# Substitutions at the interface of a nanobody with a LytTR-type domain

A tyrosine of the target stands out at this site: in the starting complex, it rests against a cluster of aromatic side chains from the binder. The target is an HTH LytTR-type domain-containing protein from Leptospira perolatii, possibly represented here by a single domain, and the binder is a nanobody (VHH). All complexes are computer models, and the binding outcomes drawn from them are predictions rather than measurements.

Target sequence: MPPIVADGVFLKTVTGPIFIRNDFILFISAEGKHCQVHTKDERIEVIGTLKEVIERTNPVLFKRVHRQYILNLTHLCYIKYSTTSRRHTAVLDDDDKTEVPVSEIYL

Starting nanobody: EVQLVESGGGLVQAGGSLRLSCAASGSISGLNLMGWYRQAPGKQRVVVASIKPDGSSFYSNSVKGRFTISRDNAKNTVYLQMNSLKPEDTAVYYCWLVLGLTNNYWGQGTQVTVSS

In silico complex, binder last:
């Protein structure tokens, strides 16, 4: 297994590589042909598909939870389980209690 | 595989206290999140509290200040101390464990009944 930096991830941007600490990352979303890394402070555009991006992350910490979302499990507070649909919602531990869709197929 | 075993439910008068326990058996490694949900008759199962391995915790607004969640990582056990109980707290309480989202586990539930 290639080494993964214990406290962060190296990702590619249009201006070059960037290192992002794991604890700064809340979730990662697909956006067109690229991904957006959502941190506590800002969104960072990174090159690649969600499949390519997750391969650079620590798989203990990051999980694909939806066709368009990767969740950082260390920021999960709880899951809103729906009784009427196959869509659930992860609620994160940031100040805004950010919500990220979770598709039942990924559970 | 993991099994969750709850204990500590029962009947109590309003204003009283109960302590719920839930022990996880089986192999638990890596990141995990433990917690409690409850379900009153005819209502949806909703979160009560959750706790991370480092002890950081979340409480729903309806229980803040009255309930305390804690965990013993060596025993893979989560606890819910419920003080100042109200009739509105009457529900089946379910232990909850998440291992990487693809492994969500529920206990069978324990009844808590708070009489006025």
């Amino acid at each position: 297994m290639p080494p993964i930096v214990a406290d962060g991830v190296f990702l590619k941007t249009v201006t070059g590589p960037i290192f992002i600490r794991n604890d700064f990352i809340l979730f990662i979303s697909a956006e067109g042909k690229h991904c957006q890394v959502h941190t506590k402070d800002e969104r960072i555009e990174v090159i690649g598909t969600l499949k390519e991006v997750i391969e650079r992350t620590n798989p203990v910490l990051f999980k694909r939870v939806h066709r368009q979302y990767i969740l950082n499990l260390t920021h999960l507070c709880y899951i809103k389980y729906s009784t009427t649909s196959r869509r659930h919602t992860a609620v994160l531990d940031d100040d805004d209690k950010t919500e990220v869709p979770v598709s039942e197929i990924y559970l | 595989e993991v099994q969750l075993v709850e204990s500590g439910g029962g009947l109590v008068q309003a204003g009283g206290s109960l302590r719920l326990s839930c022990a996880a058996s089986g192999s638990i490694s890596g990141l995990n999140l433990m917690g409690w949900y409850r379900q009153a008759p005819g209502k949806q199962r909703v979160v009560v509290a959750s706790i991370k391995p480092d002890g950081s915790s979340f409480y729903s607004n309806s229980v803040k200040g009255r309930f305390t969640i804690s965990r013993d990582n060596a025993k893979n056990t989560v606890y819910l101390q419920m003080n100042s109980l109200k009739p509105e707290d009457t529900a089946v309480y379910y232990c909850w464990l998440v291992l990487g989202l693809t492994n969500n586990y529920w206990g069978q539930g324990t009844q808590v009944t708070v009489s006025s």

Residues are numbered sequentially along each chain, not by an antibody scheme. The tyrosine is target Tyr81, which meets binder Tyr37, Trp96 and Trp106. Just before it, target Cys77 to Ile79 form a strand whose backbone hydrogen-bonds to binder Ser50 and Tyr37. Target Leu73 to His75 form a short helix, approached by binder Leu31, Lys52 and Leu101.

Each candidate is made from, and compared with, the best design so far, called the parent.

## The target strand and Tyr81

Candidate 1. S50L appears to impair predicted binding severely. In the parent, Ser50 of CDR2 hydrogen-bonds to the backbone of target Cys77, whereas the variant cannot be placed reliably on the target. Leucine has no hydroxyl and is bulkier, so it probably both forfeits the bond and crowds the strand.

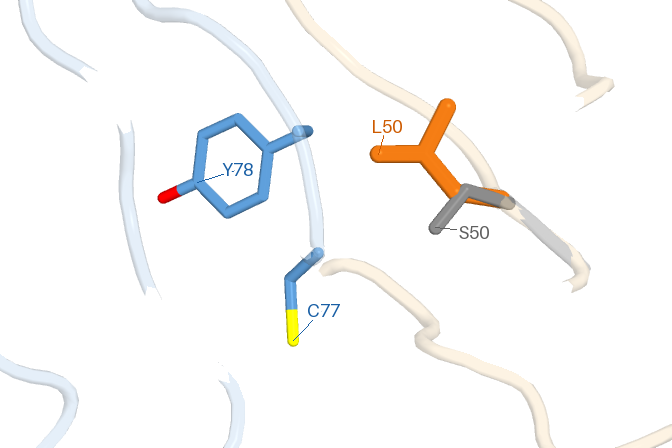
S50L laid onto the parent's pose near target Cys77 and Tyr78, with the old side chain gray, the new one orange and target residues blue. In every panel, a dashed line is a polar contact in that particular model; the text goes by what most predictions agree on, which may be fewer bonds.

Candidate 2. Of the parent and the N104E variant, the better predicted binder is the variant. Asn104 of CDR3 only grazes target Tyr81, while Glu104 lies against it and forms a hydrogen bond with it. The extra methylene of glutamate plausibly supplies the reach needed to engage the ring. N104E is carried forward.

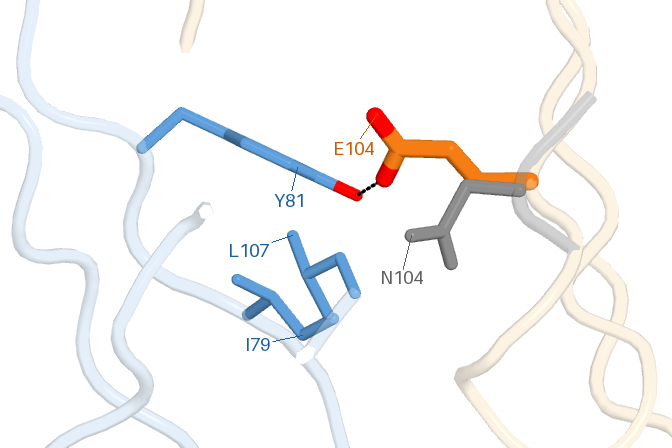
N104E with target Ile79, Tyr81 and Leu107.

## The short helix and the neighboring strands

Candidate 3. K52G with L101E greatly weakens predicted affinity. In the parent, Lys52 of CDR2 hydrogen-bonds to the backbone of target Thr74 and forms a salt bridge with target Asp93, while Leu101 of CDR3 rests on target Val65, Leu73 and Ile79. No dependable complex emerges for the variant. Glycine cannot replace the polar bonds of lysine, and glutamate would bring a charge to a hydrophobic patch, so either substitution could be responsible.

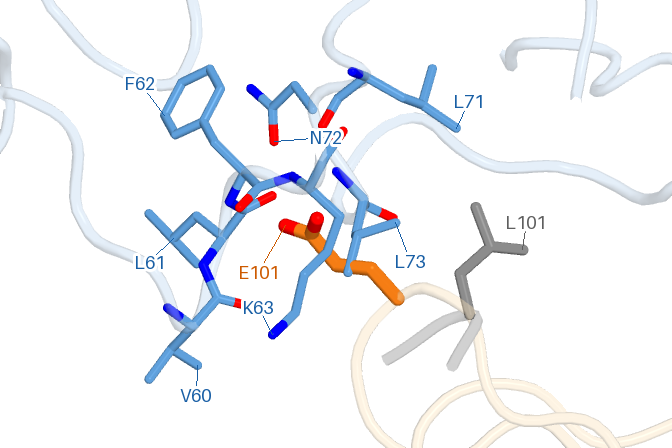
L101E laid onto the parent's pose, with target residues including Lys63, Leu71 and Leu73.

Candidate 4. Following L31I, the nanobody is expected to bind much less tightly. Both isomers at this CDR1 position contact target Val60, Leu61, Leu73 and Thr74, although elsewhere binder Gln44 loses its hydrogen bond to target Thr83. Branching nearer the backbone may shift how the binder sits, but the local contacts do not explain so large a loss.

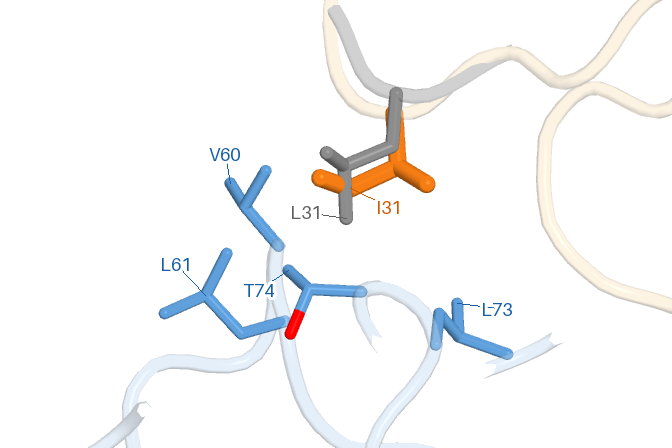
L31I with target Val60, Leu61, Leu73 and Thr74.

Candidate 5. S50K appears to impair modeled binding sharply. The hydrogen bond from binder Ser50 to the backbone of target Cys77 gives way to a complex with no well-defined arrangement. Lysine can donate hydrogen bonds but is much longer than serine. Taken with S50L, this suggests that the position has little room for a larger side chain, whether charged or hydrophobic.

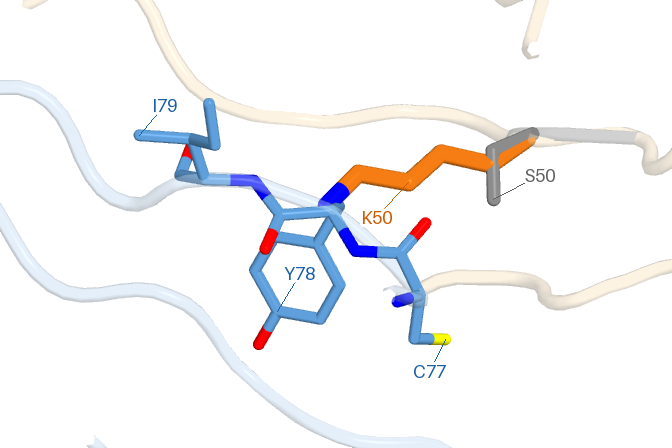
S50K laid onto the parent's pose near target Cys77, Tyr78 and Ile79.

Candidate 6. Between the parent and the variant with G100N and L101I, the prediction favors the variant. Binder Gly100 skims target Lys63 and Leu73, and Asn100 only skims Leu73. Binder Ile101 keeps the leucine's contacts with target Val65, Leu73 and Ile79 and adds Lys63, Val102 and Leu107, although binder Leu33 loses contact with target Cys77. A better fit of isoleucine to this largely hydrophobic patch is a plausible cause, but this candidate alone cannot separate the substitutions. Both are carried forward.

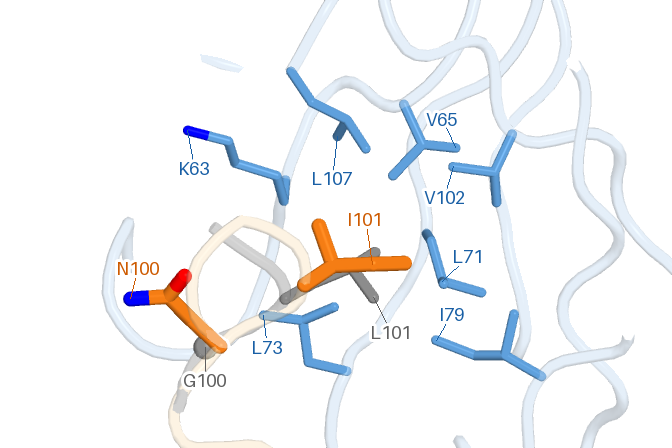
L101I and G100N with target Lys63, Val65, Leu71, Leu73, Ile79, Val102 and Leu107.

Candidate 7. K52L weakens computed affinity by a wide margin. Binder Lys52 links the backbone of target Thr74 with the carboxylate of target Asp93, and with leucine there the model finds no convincing binding mode. Leucine offers hydrocarbon bulk without an amino group, which suggests that the charged tip of lysine is what matters.

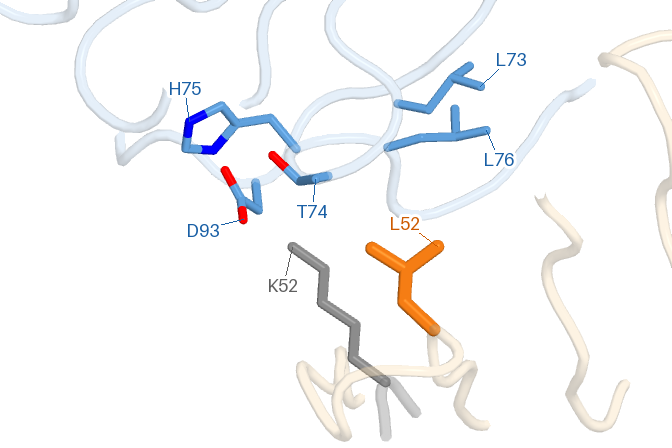
K52L with target Leu73, Thr74, His75, Leu76 and Asp93.

## Around target Tyr78 and Tyr81

Candidate 8. With F58W and I101T, the nanobody is predicted to bind less tightly. Phe58 of CDR2 lies against target Cys77, Tyr78 and Lys97, and Trp58 keeps only Cys77 and Tyr78. Binder Thr101 gives up the hydrophobic contacts of isoleucine and merely brushes target Lys63, while binder Thr102 parts from target Leu107. The smaller, polar threonine looks poorly matched to the patch, but tryptophan may share the blame.

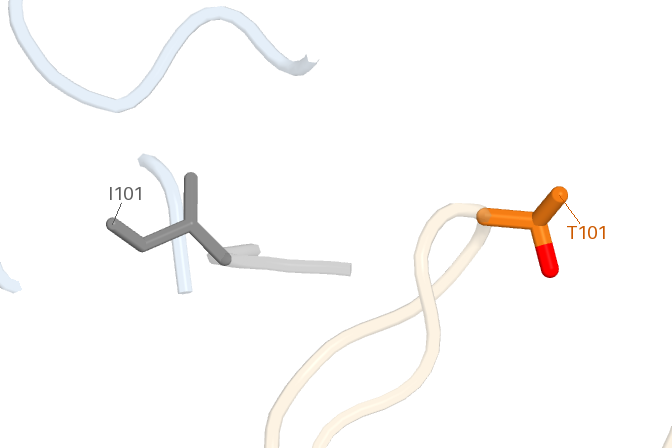
I101T, with the parent laid onto the variant's pose and no target residue close enough to be drawn.

Candidate 9. E104P appears to have essentially no effect on predicted binding. Binder Pro104 still rests against target Tyr81 but lacks the hydrogen bond made by glutamate. The advantage of Glu104 over asparagine may therefore owe more to contact with the ring than to that bond, or proline's rigidity may compensate. The parent keeps Glu104.

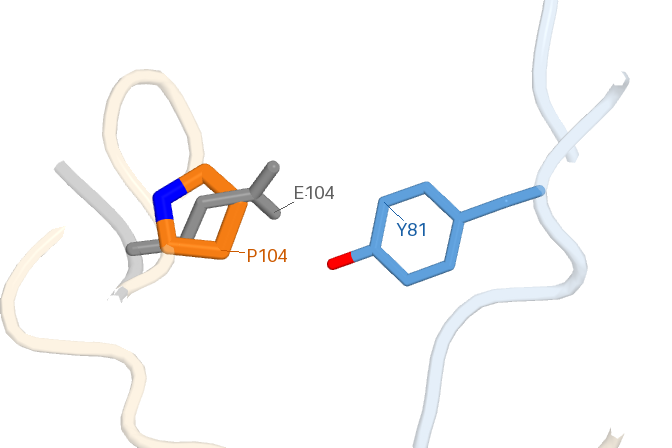
E104P with target Tyr81.

Candidate 10. Of the parent and the variant with L31W and F58W, the parent is by far the better predicted binder. Binder Trp31 adds target Leu76 to the leucine's contact with Leu73, Trp58 retains the partners of phenylalanine, and binder Lys52 gains contacts along target Thr74 to Leu76. However, binder Tyr37 separates from target Tyr81, and binder Trp96 loses both its contact with target Ile79 and its hydrogen bond to Tyr81. The added bulk may tilt the nanobody toward the helix at the expense of the aromatic cluster, though neither substitution can be singled out.

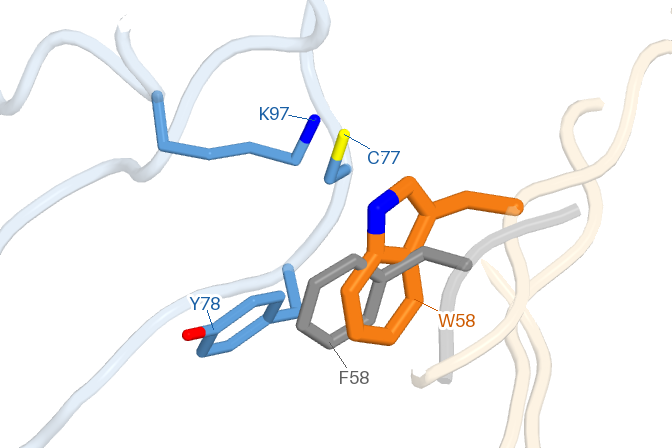
F58W with target Cys77, Tyr78 and Lys97.

Candidate 11. K52S with W96L strongly reduces predicted affinity. In the parent, Lys52 bonds to target Thr74 and Asp93, while Trp96 of CDR3 covers target Tyr78 and Ile79 and hydrogen-bonds to Tyr81. The variant's position on the target is uncertain. Serine is short and uncharged, and leucine lacks the broad face and NH group of an indole, so either change could account for the result.

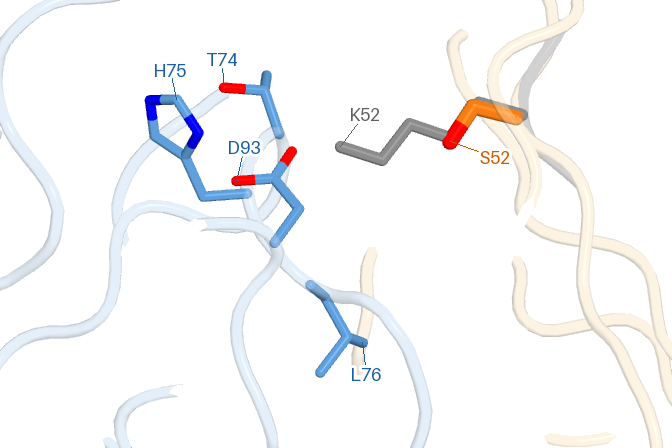
K52S laid onto the parent's pose near target Thr74, His75, Leu76 and Asp93.

Candidate 12. After L33R and S50D, binding is expected to be far weaker. In the parent, Leu33 of CDR1 touches target Leu76 and Ser50 bonds to the backbone of target Cys77, but the variant yields no trustworthy complex. Burying either charge here probably costs more in lost hydration than it returns, although the separate effects are unknown.

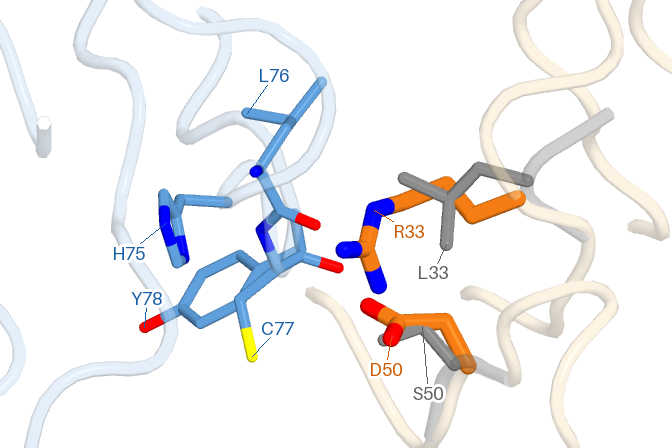
L33R and S50D laid onto the parent's pose near target His75, Leu76, Cys77 and Tyr78.

Candidate 13. F58I appears to impair computed binding greatly. Binder Ile58 still reaches target Cys77 and Lys97 but loses Tyr78, while binder Leu33 regains contact with Cys77. This single substitution suggests that the pairing of phenylalanine with the Tyr78 ring is important, and that a branched aliphatic side chain cannot reproduce it.

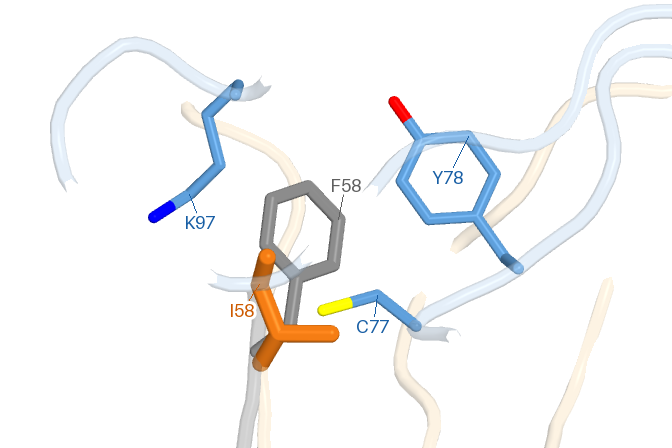
F58I with target Cys77, Tyr78 and Lys97.

## CDR3 and the rim of the interface

Candidate 14. Between the parent and the N103Y variant, the stronger modeled binder is the variant. Neither asparagine nor tyrosine at this CDR3 position makes a lasting contact with the target. Elsewhere, binder Leu31, Leu33 and Ile101 gain contacts with target Leu61, Cys77 and Leu76, respectively, and binder Thr102 loses target Leu107. No direct contact explains the gain, which may reflect a change in loop shape. N103Y is carried forward.

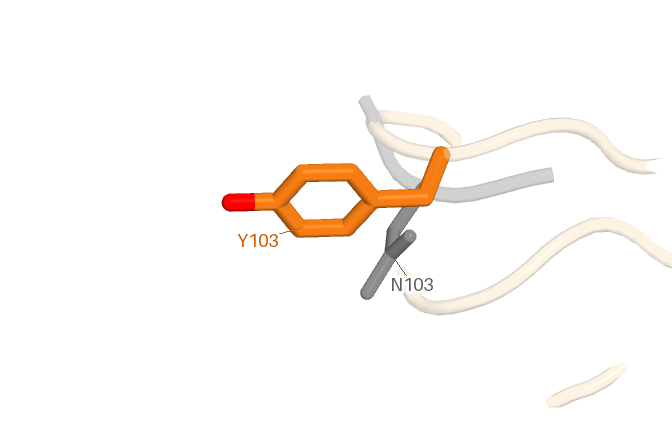
N103Y, with no target residue close enough to be drawn.

Candidate 15. The reversion I101L weakens predicted affinity. Binder Leu101 keeps target Lys63, Leu73, Leu76 and Ile79 but loses Val65, and a new hydrogen bond from binder Thr102 to target Lys63 does not make up the difference. This comparison isolates position 101 and supports a role for isoleucine in the gain of candidate 6. Because the two residues are isomers, the preference probably reflects shape.

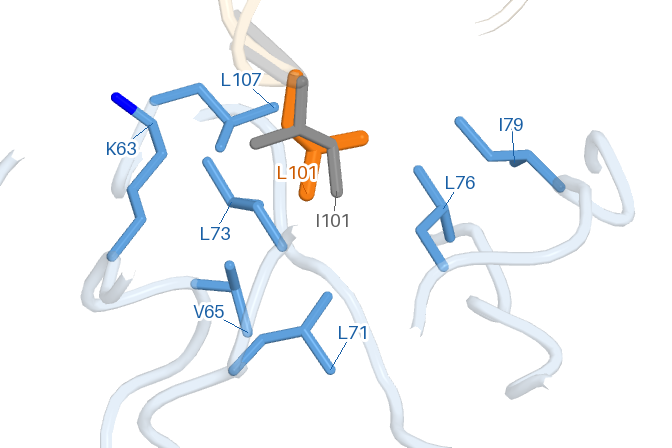
I101L with target Lys63, Val65, Leu71, Leu73, Leu76, Ile79 and Leu107.

Candidate 16. Following V98T, the nanobody is expected to bind about as tightly as the parent. Val98 of CDR3 makes only glancing contact with target Leu76 and Ile79, and Thr98 only with Leu76. A polar side chain of similar shape is presumably tolerated because the contact is so light. The parent keeps Val98.

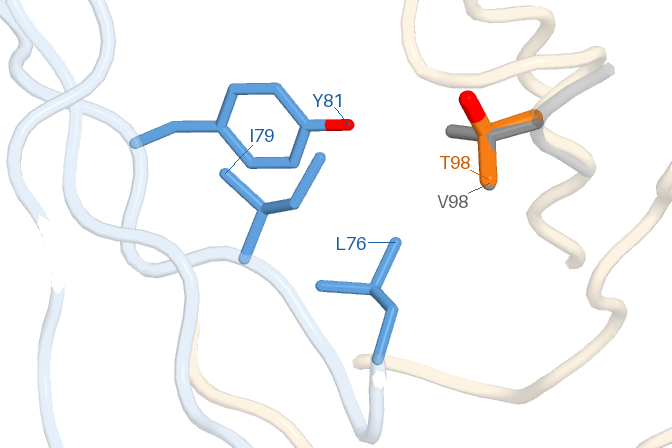
V98T with target Leu76, Ile79 and Tyr81.

Candidate 17. D54T appears to leave predicted binding about the same. Neither aspartate nor threonine at this CDR2 position engages the target consistently, which may be why removing the charge matters little. The substitution is not retained.

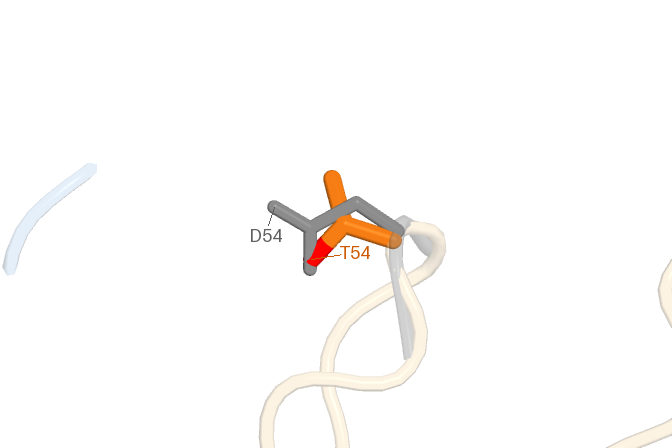
D54T, with no target residue near enough to be shown.

## The interface as a whole

The best design overall is candidate 14, which carries G100N, L101I, N103Y and N104E, all in CDR3. It is predicted to bind far better than the starting nanobody, and its interface is modeled with confidence.

Final nanobody: EVQLVESGGGLVQAGGSLRLSCAASGSISGLNLMGWYRQAPGKQRVVVASIKPDGSSFYSNSVKGRFTISRDNAKNTVYLQMNSLKPEDTAVYYCWLVLNITYEYWGQGTQVTVSS

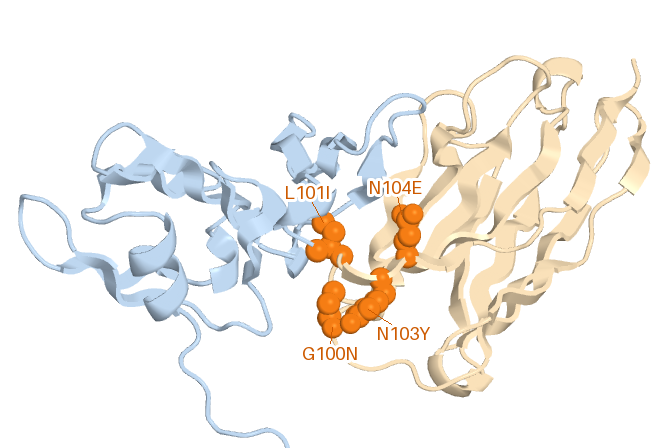
The whole final complex, with the target pale blue, the binder pale orange and the side chains that differ from the start as orange spheres.

The predictions favor a binder with precisely placed polar groups amid hydrophobic contacts. Binder position 50 suits a small hydrogen-bonding residue, serine, against the backbone of target Cys77. Binder position 52 suits a long, positive lysine that reaches target Thr74 and Asp93. Aromatic residues meet the target's tyrosines, with binder Phe58 at Tyr78 and binder Tyr37, Trp96 and Trp106 around Tyr81, although only Phe58 is tested alone.

The models also favor leucine at binder position 31 beside the helix, and isoleucine at 101 on the patch around target Val65, Leu73 and Ile79. Binder position 104 benefits from a residue that lies against Tyr81, with glutamate and proline about equal, and tyrosine at 103 seems to help indirectly. Binder positions 54 and 98 tolerate threonine.

The predictions argue against enlarging binder Ser50, removing the charge of Lys52 or replacing the ring of Phe58 with an aliphatic group. Paired substitutions suggest, less firmly, avoiding polar or charged residues at binder positions 33 and 101 and extra bulk at 31 and 58. Hydrophobicity alone is not enough, since even exchanging the favored residue for its isomer at 31 or 101 lowers predicted affinity.